Client: The target is a fungal N-terminal domain-containing protein from Colletotrichum, possibly just one domain of it: MTDPLSIATGLIALIQVTAQATIYLKDVNDGGKERTKMRDELRSLTCLLEMIHDRVEEQREPENEDGLNPAAMAYLSGPDGPLERMKVTMEEIVSKLAPQAGFRRLAQPFKWPFEKKDALELFGAMERLKSHFTLVLQNDLL

The starting minibinder is: NEEIRRQIYRLLRLLRRLKKYKKEEPEEYEGIDIEVLEEYLEELAEDYPEEYAEAKAEAEEEEEEE

In silico complex, binder last:
């Protein structure tokens, strides 16, 4: 039974960690097409989270009918729901990108930290998350 | 690009709301780090200066209507 404020603050936390991953990714100077794809996916996810957050903020206004319906709210916040899976996925990405944080002052370029197989698994997870968030936004608009 | 402009616009709105909410409900938003989002916005503004300018103008018009 997740209330709109808890979902709103959870969404903000996810937007922050996704933005942090995007910031760290900018320091990576190799990885080629995989780096470009991760940046684009992170940006897309950030946009979707921002849109969902706007809907949740509208739910907090009693005169506004544009908020998310209760089923969408429950779907998002379930224990195996998209928000929890997003958190797990982003924490994995940040953990791989952030290990050089103590060496930022050394001015060394950061390397792409993902094995090809692991990057493909992360891209698959991000694609599924985009689908879930898009469905939430479409159902709410109906 | 229109998608980038909209993203920057939403980020500006989010930052405005967060600054207000942290002032009004500091304990509810204590874990929220506005500086990360401001850094992200600065990077978008460097990469997309025209989209940033348009989004900022749109966000300022919305503030005046409130």
């Amino acid at each position: 039974m997740t209330d709109p404020l808890s979902i709103a603050t959870g969404l903000i936390a996810l937007i922050q960690v996704t933005a942090q991953a995007t910031i760290y990714l900018k320091d990576v100077n190799d990885g080629g097409k995989e780096r470009t794809k991760m940046r684009d996916e992170l940006r897309s996810l950030t946009c979707l989270l921002e849109m969902i957050h706007d809907r949740v903020e509208e739910q907090r206004e009693p005169e506004n009918e544009d908020g998310l319906n209760p089923a969408a709210m429950a779907y998002l916040s379930g224990p195996d729901g998209p928000l929890e899976r997003m958190k797990v996925t982003m924490e994995e990405i940040v953990s791989k990108l952030a290990p050089q944080a103590g060496f930022r002052r050394l001015a060394q370029p950061f390397k792409w930290p993902f094995e090809k197989k692991d990057a493909l698994e992360l891209f698959g997870a991000m694609e599924r998350l985009k689908s879930h968030f898009t469905l939430v936004l479409q159902n709410d608009l109906l | 690009n229109e998608e980038i402009r909209r993203q920057i616009y939403r980020l500006l709105r989010l930052l405005r709301r967060l600054k207000k909410y942290k002032k009004e409900e500091p304990e509810e938003y204590e874990g929220i780090d506005i500086e990360v989002l401001e850094e992200y916005l600065e990077e978008l503004a460097e990469d997309y200066p025209e989209e940033y300018a348009e989004a900022k103008a749109e966000a300022e018009e919305e503030e005046e209507e409130e």

Consultant: All the structures and outcomes here are computed predictions of the binding interface, not measurements.

Client: What do Leu18Phe and Tyr21Trp do in the binder's first helix?

Consultant: They are predicted to leave binding about the same, so the starting design stays. Phe18 rests on the target's Ile12, as leucine does. Trp21 gives up tyrosine's hydrogen bond to the target's Glu57 and packs against Ile12, His53 and Glu57. The broader packing may offset the polar contacts lost.

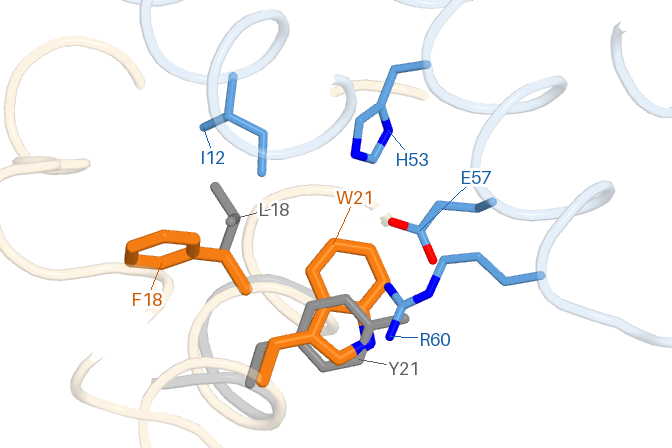
Tyr21Trp and Leu18Phe near the target's Ile12, His53 and Glu57, with old side chains gray, new ones orange and target residues blue. Only one of the repeated predictions is pictured each time, with dashes for its possible hydrogen bonds; only those that persist from model to model count as bonds in the text.

Client: How about Leu11Lys with Leu14Gln, in the same helix?

Consultant: This candidate is predicted to bind much more weakly and is dropped. Lys11 forms a salt bridge with the target's Glu50, which leucine only grazes, while Gln14 shifts from the target's Ile15 to Ile12. Removing both leucines may cost more hydrophobic packing than an exposed salt bridge repays.

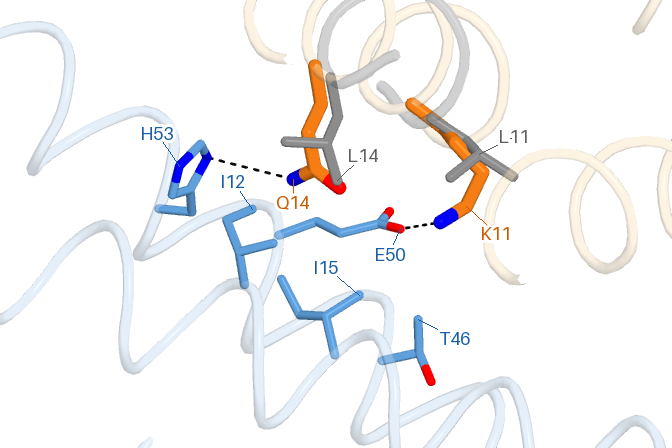
Leu14Gln and Leu11Lys beside the target's Ile12, Ile15 and Glu50.

Client: And Arg17Tyr in the first helix, with Leu44Arg in the second?

Consultant: The pair is predicted to impair binding, so we keep the start. Tyr17 hydrogen bonds to the target's Glu57 and Arg60, but the salt bridges from binder Arg17 and Arg13 to the target's Asp54 disappear. Arg44 also puts a positive charge beside the target's Arg43. Either change could be responsible.

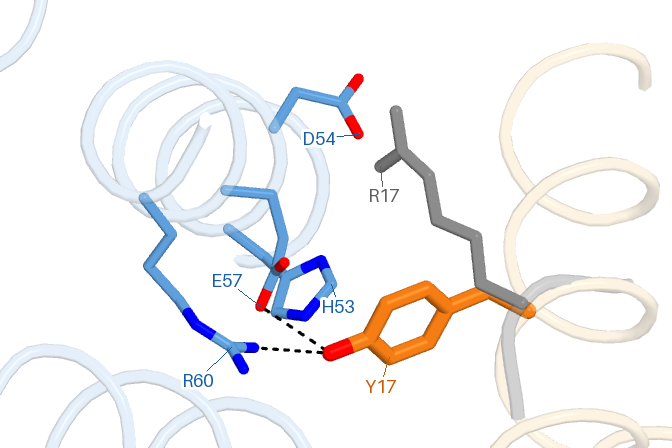
Arg17Tyr among the target's His53, Asp54, Glu57 and Arg60.

Client: What happens with Arg10Phe and Tyr40Val, one on each helix?

Consultant: That makes a far poorer predicted binder, and it is discarded. Phe10 still lies against the target's Glu50 and Met51 but cannot replace arginine's salt bridge to Asp54. Val40 keeps the target's Ala19 and touches Ile23, but loses Thr22. Both the missing polar partner and the shorter reach plausibly matter.

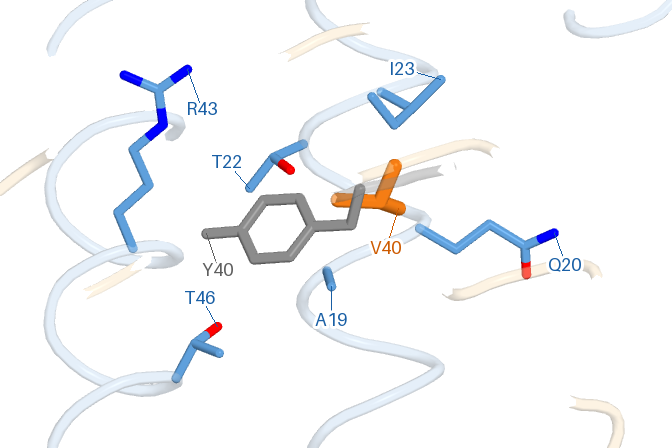
Tyr40Val facing the target's Ala19, Thr22 and Ile23.

Client: What about Leu11Ala with Val36Gln?

Consultant: By the model, this candidate is much less likely to bind, so the start stands. Ala11, like leucine, hardly meets the target's Glu50. On the second helix, Gln36 keeps valine's contact with the target's Gln20 and adds Gln16, while binder Leu37 loses the target's Ile15. These small shifts do not explain so large a drop.

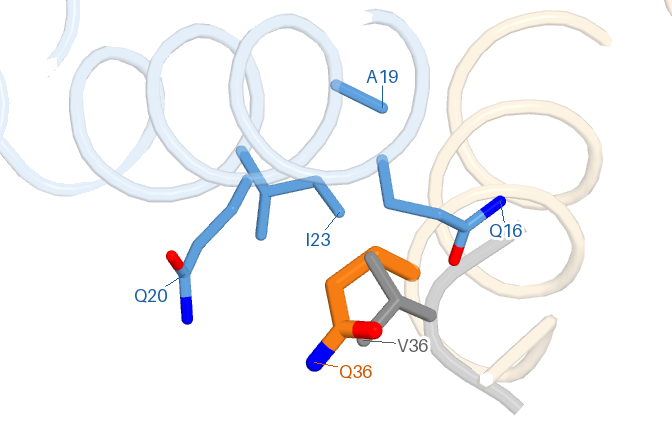
Val36Gln next to the target's Gln16 and Gln20.

Client: How do Arg10Gln and Leu14Phe fare together?

Consultant: They are predicted to improve binding, and this becomes the best design so far. Leu14 packs only on the target's Ile15, whereas Phe14 spans Ile12, Ile15, Glu50 and His53. Gln10 replaces the salt bridge to the target's Asp54 with a hydrogen bond, bonds to the backbone of Glu50 and adds packing on Cys47. The ring seems to fill a partly hydrophobic patch while the amide satisfies polar groups nearby, though the credit cannot be divided.

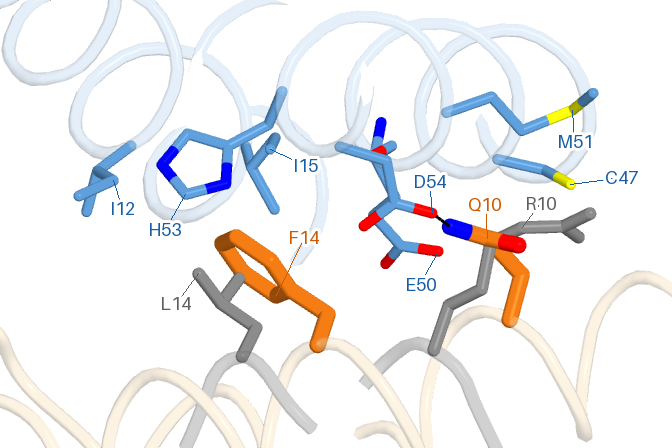
Arg10Gln and Leu14Phe against the target's Ile12, Ile15, Cys47, Glu50, His53 and Asp54.

Client: Building on that, what do Val36Ala and Glu43Arg do in the second helix?

Consultant: They are predicted to be very harmful and are not kept. The model cannot place this candidate reliably, so only the old contacts offer clues. Val36 packs on the target's Ala19 and Gln20, and Glu43 lies against Lys26 and pairs with Arg39. Alanine would offer less surface, and arginine would face its own charge.

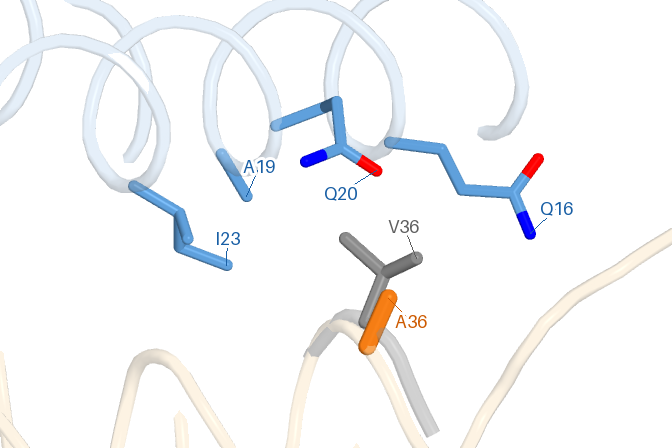
Val36Ala laid onto the earlier design's pose, near the target's Ala19 and Gln20.

Client: And Phe14Ser, with Tyr48Gln in the loop after the second helix?

Consultant: Binding is predicted to be weaker, so neither is retained. Ser14 touches only the target's Glu50, leaving Ile12, Ile15 and His53. Tyr48 just brushes the target's Arg43, and glutamine makes no lasting contact. The lost ring at position 14 looks the likelier cause.

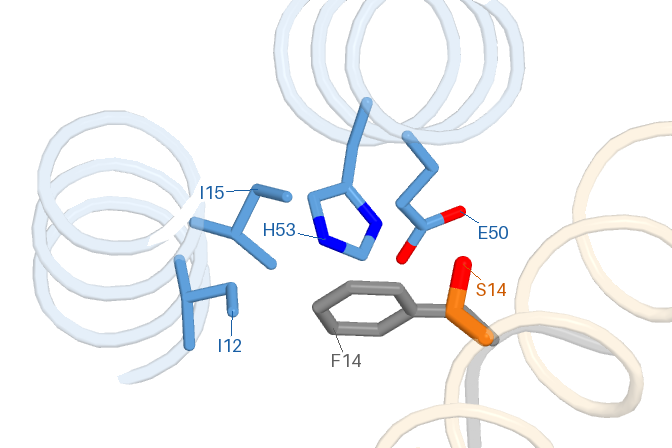
Phe14Ser opposite the target's Ile12, Ile15, Glu50 and His53.

Client: What does Phe14Ile do alongside Leu37Met?

Consultant: It gives a much poorer predicted binder, which is set aside. Ile14 also reaches only the target's Glu50, while Met37 on the second helix packs on the target's Gln16 just as leucine does. Hydrophobicity alone seems insufficient at position 14, where a short, branched side chain may be the wrong shape.

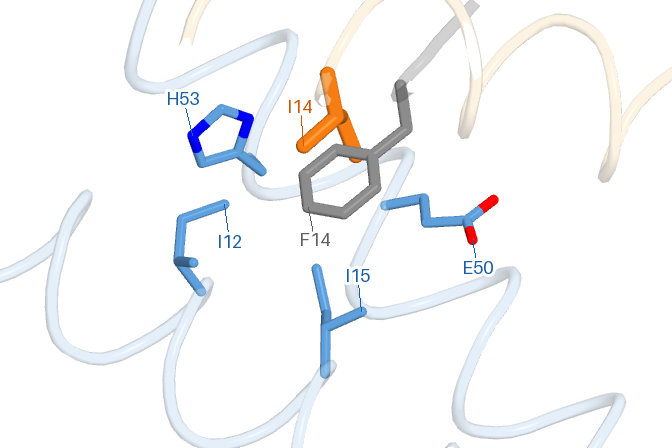
Phe14Ile with the target's Ile12, Ile15, Glu50 and His53.

Client: How about Phe14His with Glu43Lys?

Consultant: The model finds this candidate far less likely to bind, and it goes no further. No trustworthy bound arrangement emerges. Histidine is smaller and more polar than the ring it replaces, and lysine again puts a positive charge where glutamate pairs with the target's Arg39. Repulsion would fit both reversals at binder position 43, but neither comes alone.

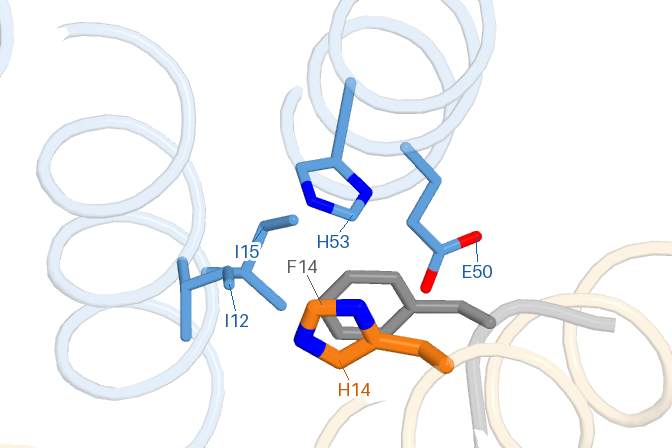
Phe14His near the target's Ile12, Ile15, Glu50 and His53.

Client: What about Asp33Asn in the loop between the helices, with Glu46Ser in the second helix?

Consultant: These are predicted to be harmless, but bring no gain and are not adopted. Asp33 scarcely touches the target's Gln16, while Asn33 makes a backbone hydrogen bond to it. Ser46 gives up a salt bridge to the target's Lys26, and binder Glu43 loses its bridge to Arg39. Those bridges appear dispensable here, or else compensated.

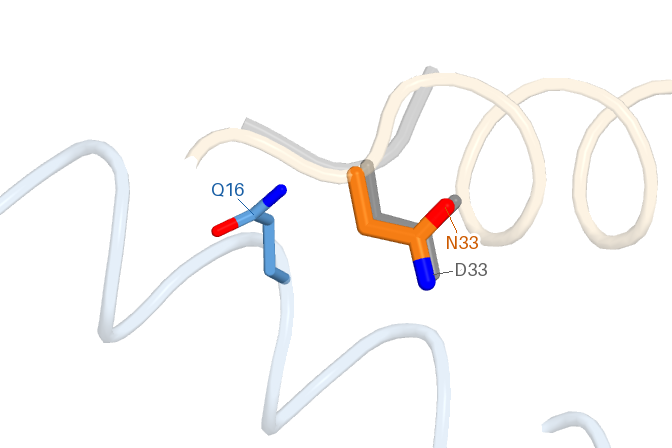
Asp33Asn beside the target's Gln16.

Client: And Ile4Lys near the start of the first helix, with Ala45Gly in the second?

Consultant: This candidate is predicted to bind more tightly and becomes the best design so far. Ile4 packs on the target's Arg43, whereas Lys4 forms a salt bridge with Asp40. Binder Glu3 gains a hydrogen bond to the target's Ser44, and binder Tyr40 gains packing on Arg43, although Gln7 and Gln10 in the binder shed some contacts. Position 45 has no steady target contact either way. The new charge pair is the clearer explanation, but glycine could act indirectly.

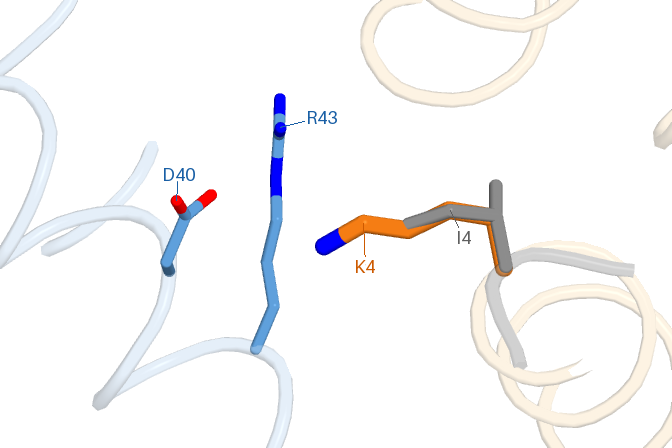
Ile4Lys near the target's Asp40 and Arg43.

Client: From there, what do Gln7Glu and Tyr40Phe do?

Consultant: They are predicted to impair binding severely and are left out. Glu7 keeps the target's Cys47 but loses Arg43. Phe40 retains most of tyrosine's packing, losing the target's Ile23. The binder's Glu3 and Lys4 also lose their partners, which suggests the end of the first helix is disturbed. The missing hydroxyl cannot be blamed separately.

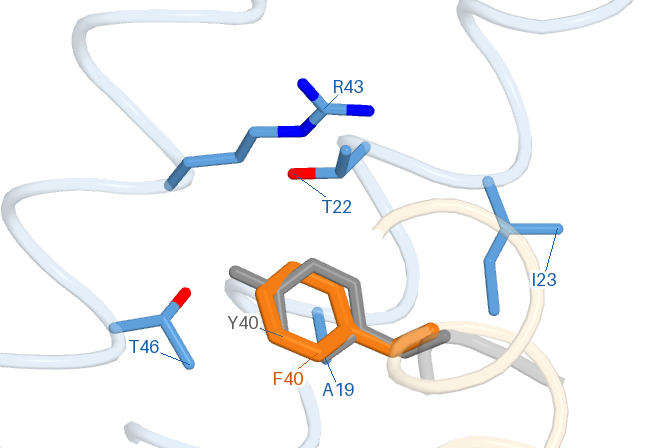
Tyr40Phe against the target's Ala19, Thr22, Ile23, Arg43 and Thr46.

Client: What if Gln10Arg is combined with Glu43Asp?

Consultant: Predicted binding is weaker, so the best design so far is unchanged. Arg10 restores the salt bridge to the target's Asp54 but leaves Cys47. The shorter Asp43 pairs with the target's Arg39 and Arg43 but loses Lys26, and binder Glu3 and Lys4 again disengage. Additional salt bridges in one place apparently need not repay contacts lost elsewhere.

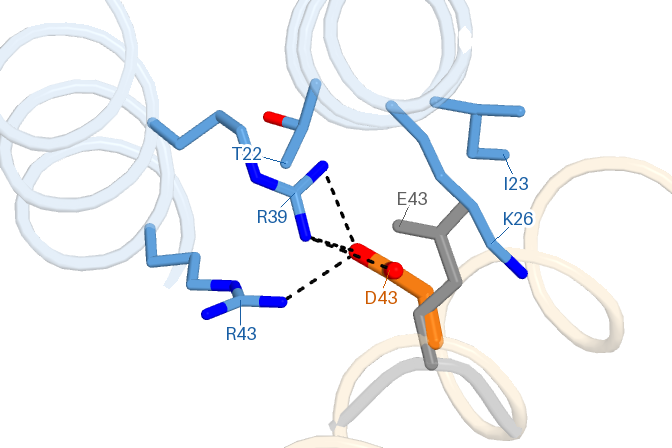
Glu43Asp among the target's Lys26, Arg39 and Arg43.

Client: How do Leu11His and Tyr21Leu compare?

Consultant: They are about neutral for predicted binding and are not carried forward. His11 keeps leucine's packing and backbone hydrogen bond with the target's Glu50, and adds a side-chain hydrogen bond. Leu21 loses tyrosine's bond to the target's Glu57 and makes only glancing contact. A gain and a loss may cancel, or both may be minor.

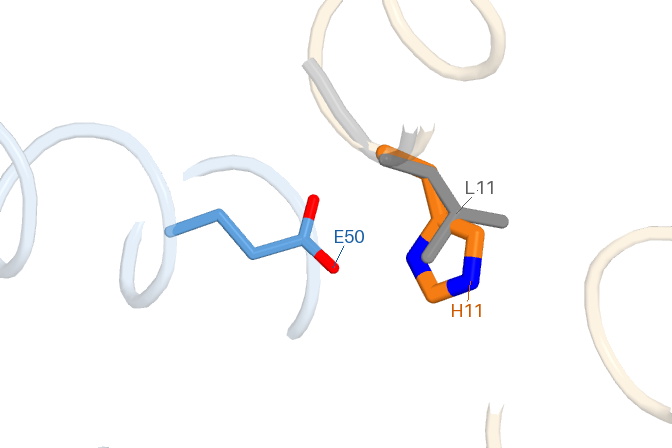
Leu11His beside the target's Glu50.

Client: And Arg6Gln with Phe14Glu, both in the first helix?

Consultant: Predicted binding hardly changes, and we keep the best design so far. Position 6 only skims the target with either residue. Glu14 leaves the target's Ile12 and Ile15 and sits near the like-charged Asp54, yet packs on Glu50 and His53 and hydrogen bonds to His53. That bond may compensate, so a ring does not seem essential here.

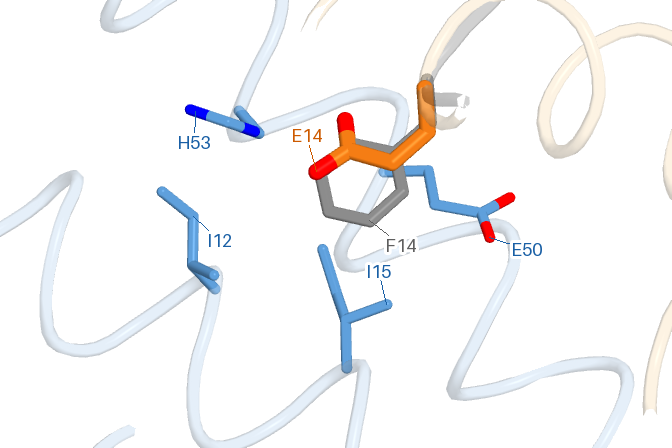
Phe14Glu facing the target's Ile12, Ile15, Glu50 and His53.

Client: What about Leu37Tyr and Asp47Glu in the second helix?

Consultant: This is an equally good predicted binder, so nothing is replaced. Tyr37 keeps leucine's packing on the target's Gln16 and adds hydrogen bonds to its side chain and backbone. The longer Glu47 reaches the target's Arg39 as well as Arg43. Losses in the first helix, including binder Lys4's bridge to the target's Asp40, may offset these gains.

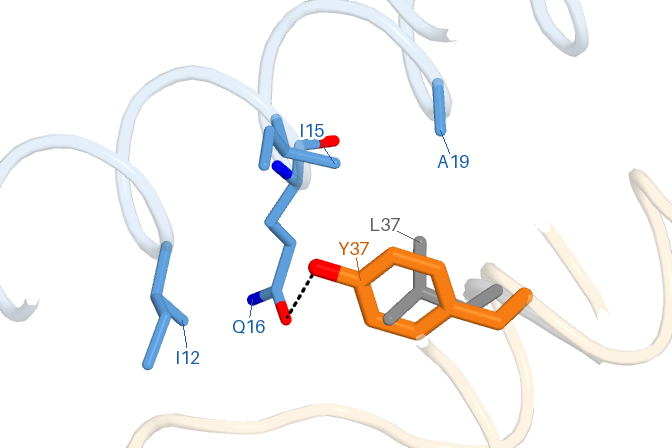
Leu37Tyr next to the target's Gln16.

Client: What happens with Leu11Tyr and Tyr21Trp?

Consultant: They are predicted to be harmful and are not taken up. Tyr11 packs on the target's Glu50 without the backbone hydrogen bond, and Trp21 packs on His53 and Glu57 without bonding to Glu57. Binder Glu3, Lys4 and Gln7 lose contacts too. Trp21 is tolerated in the earlier candidate, so suspicion leans toward Tyr11, though the surrounding sequence differs.

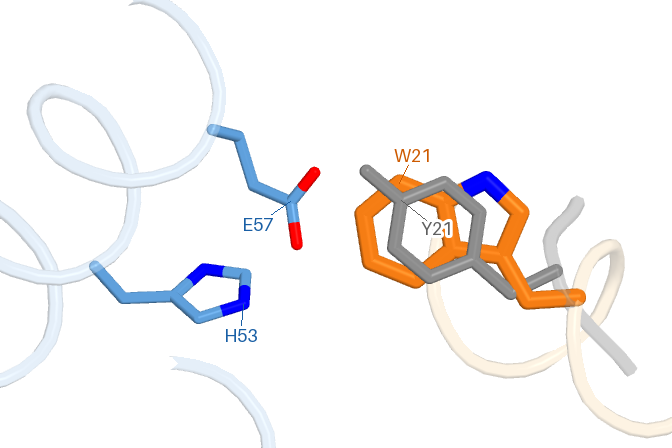
Tyr21Trp beside the target's His53 and Glu57.

Client: And Asp33Leu with Glu39Met?

Consultant: By the model, this candidate is much less likely to bind, and it is rejected. It has no dependable docked position. Asp33 hardly contacts the target's Gln16, and Glu39, in the second helix, packs on the target's Ile23, which methionine ought to suit. The old contacts do not account for the result.

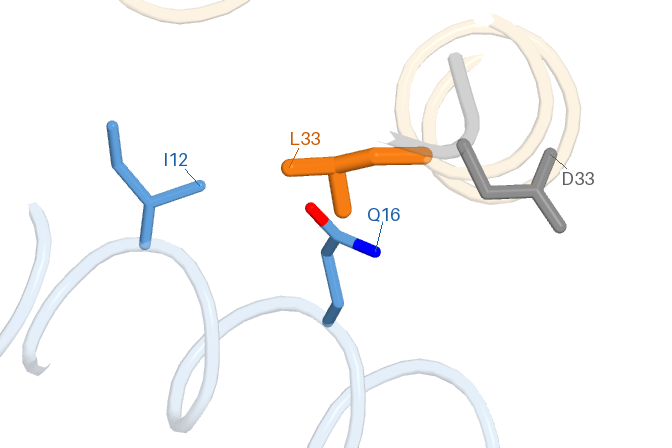
Asp33Leu laid onto the earlier design's pose, near the target's Ile12 and Gln16.

Client: Which design is best overall?

Consultant: The one carrying Ile4Lys, Arg10Gln, Leu14Phe and Ala45Gly. It is a far better predicted binder than the start, and its interface is modelled with confidence. Its sequence is: NEEKRRQIYQLLRFLRRLKKYKKEEPEEYEGIDIEVLEEYLEELGEDYPEEYAEAKAEAEEEEEEE

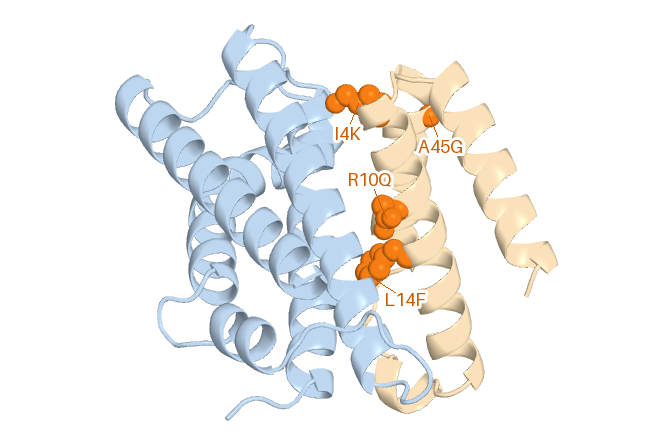
The whole final complex, with the target pale blue, the binder pale orange and the side chains that differ from the start as orange spheres.

Client: So what does this target want from a binder?

Consultant: The predictions favor two helices that combine close packing with well-placed polar groups, though paired mutations leave each position's share uncertain. On the binder's first helix, they favor Phe14 across the target's Ile12, Ile15, Glu50 and His53, with glutamate a possible alternative. Gln10 suits the target's Cys47, Met51 and Asp54, Arg13 and Arg17 pair with Asp54, and Lys4 pairs with Asp40. Keep glutamine at binder position 7 and leucine or histidine at 11.

On the binder's second helix, they favor compact Val36 against the target's Ala19 and Gln20, and broad Tyr40 across Ala19, Thr22, Ile23, Arg43 and Thr46. Glutamate at binder position 43 and an acid at 47 complement the target's Lys26, Arg39 and Arg43.

The predictions argue against positive charges at binder positions 43 and 44, serine, isoleucine, histidine or glutamine at 14, replacing Val36 or Tyr40, and making both 33 and 39 hydrophobic. They also discourage adding a salt bridge at the expense of contacts elsewhere in the interface.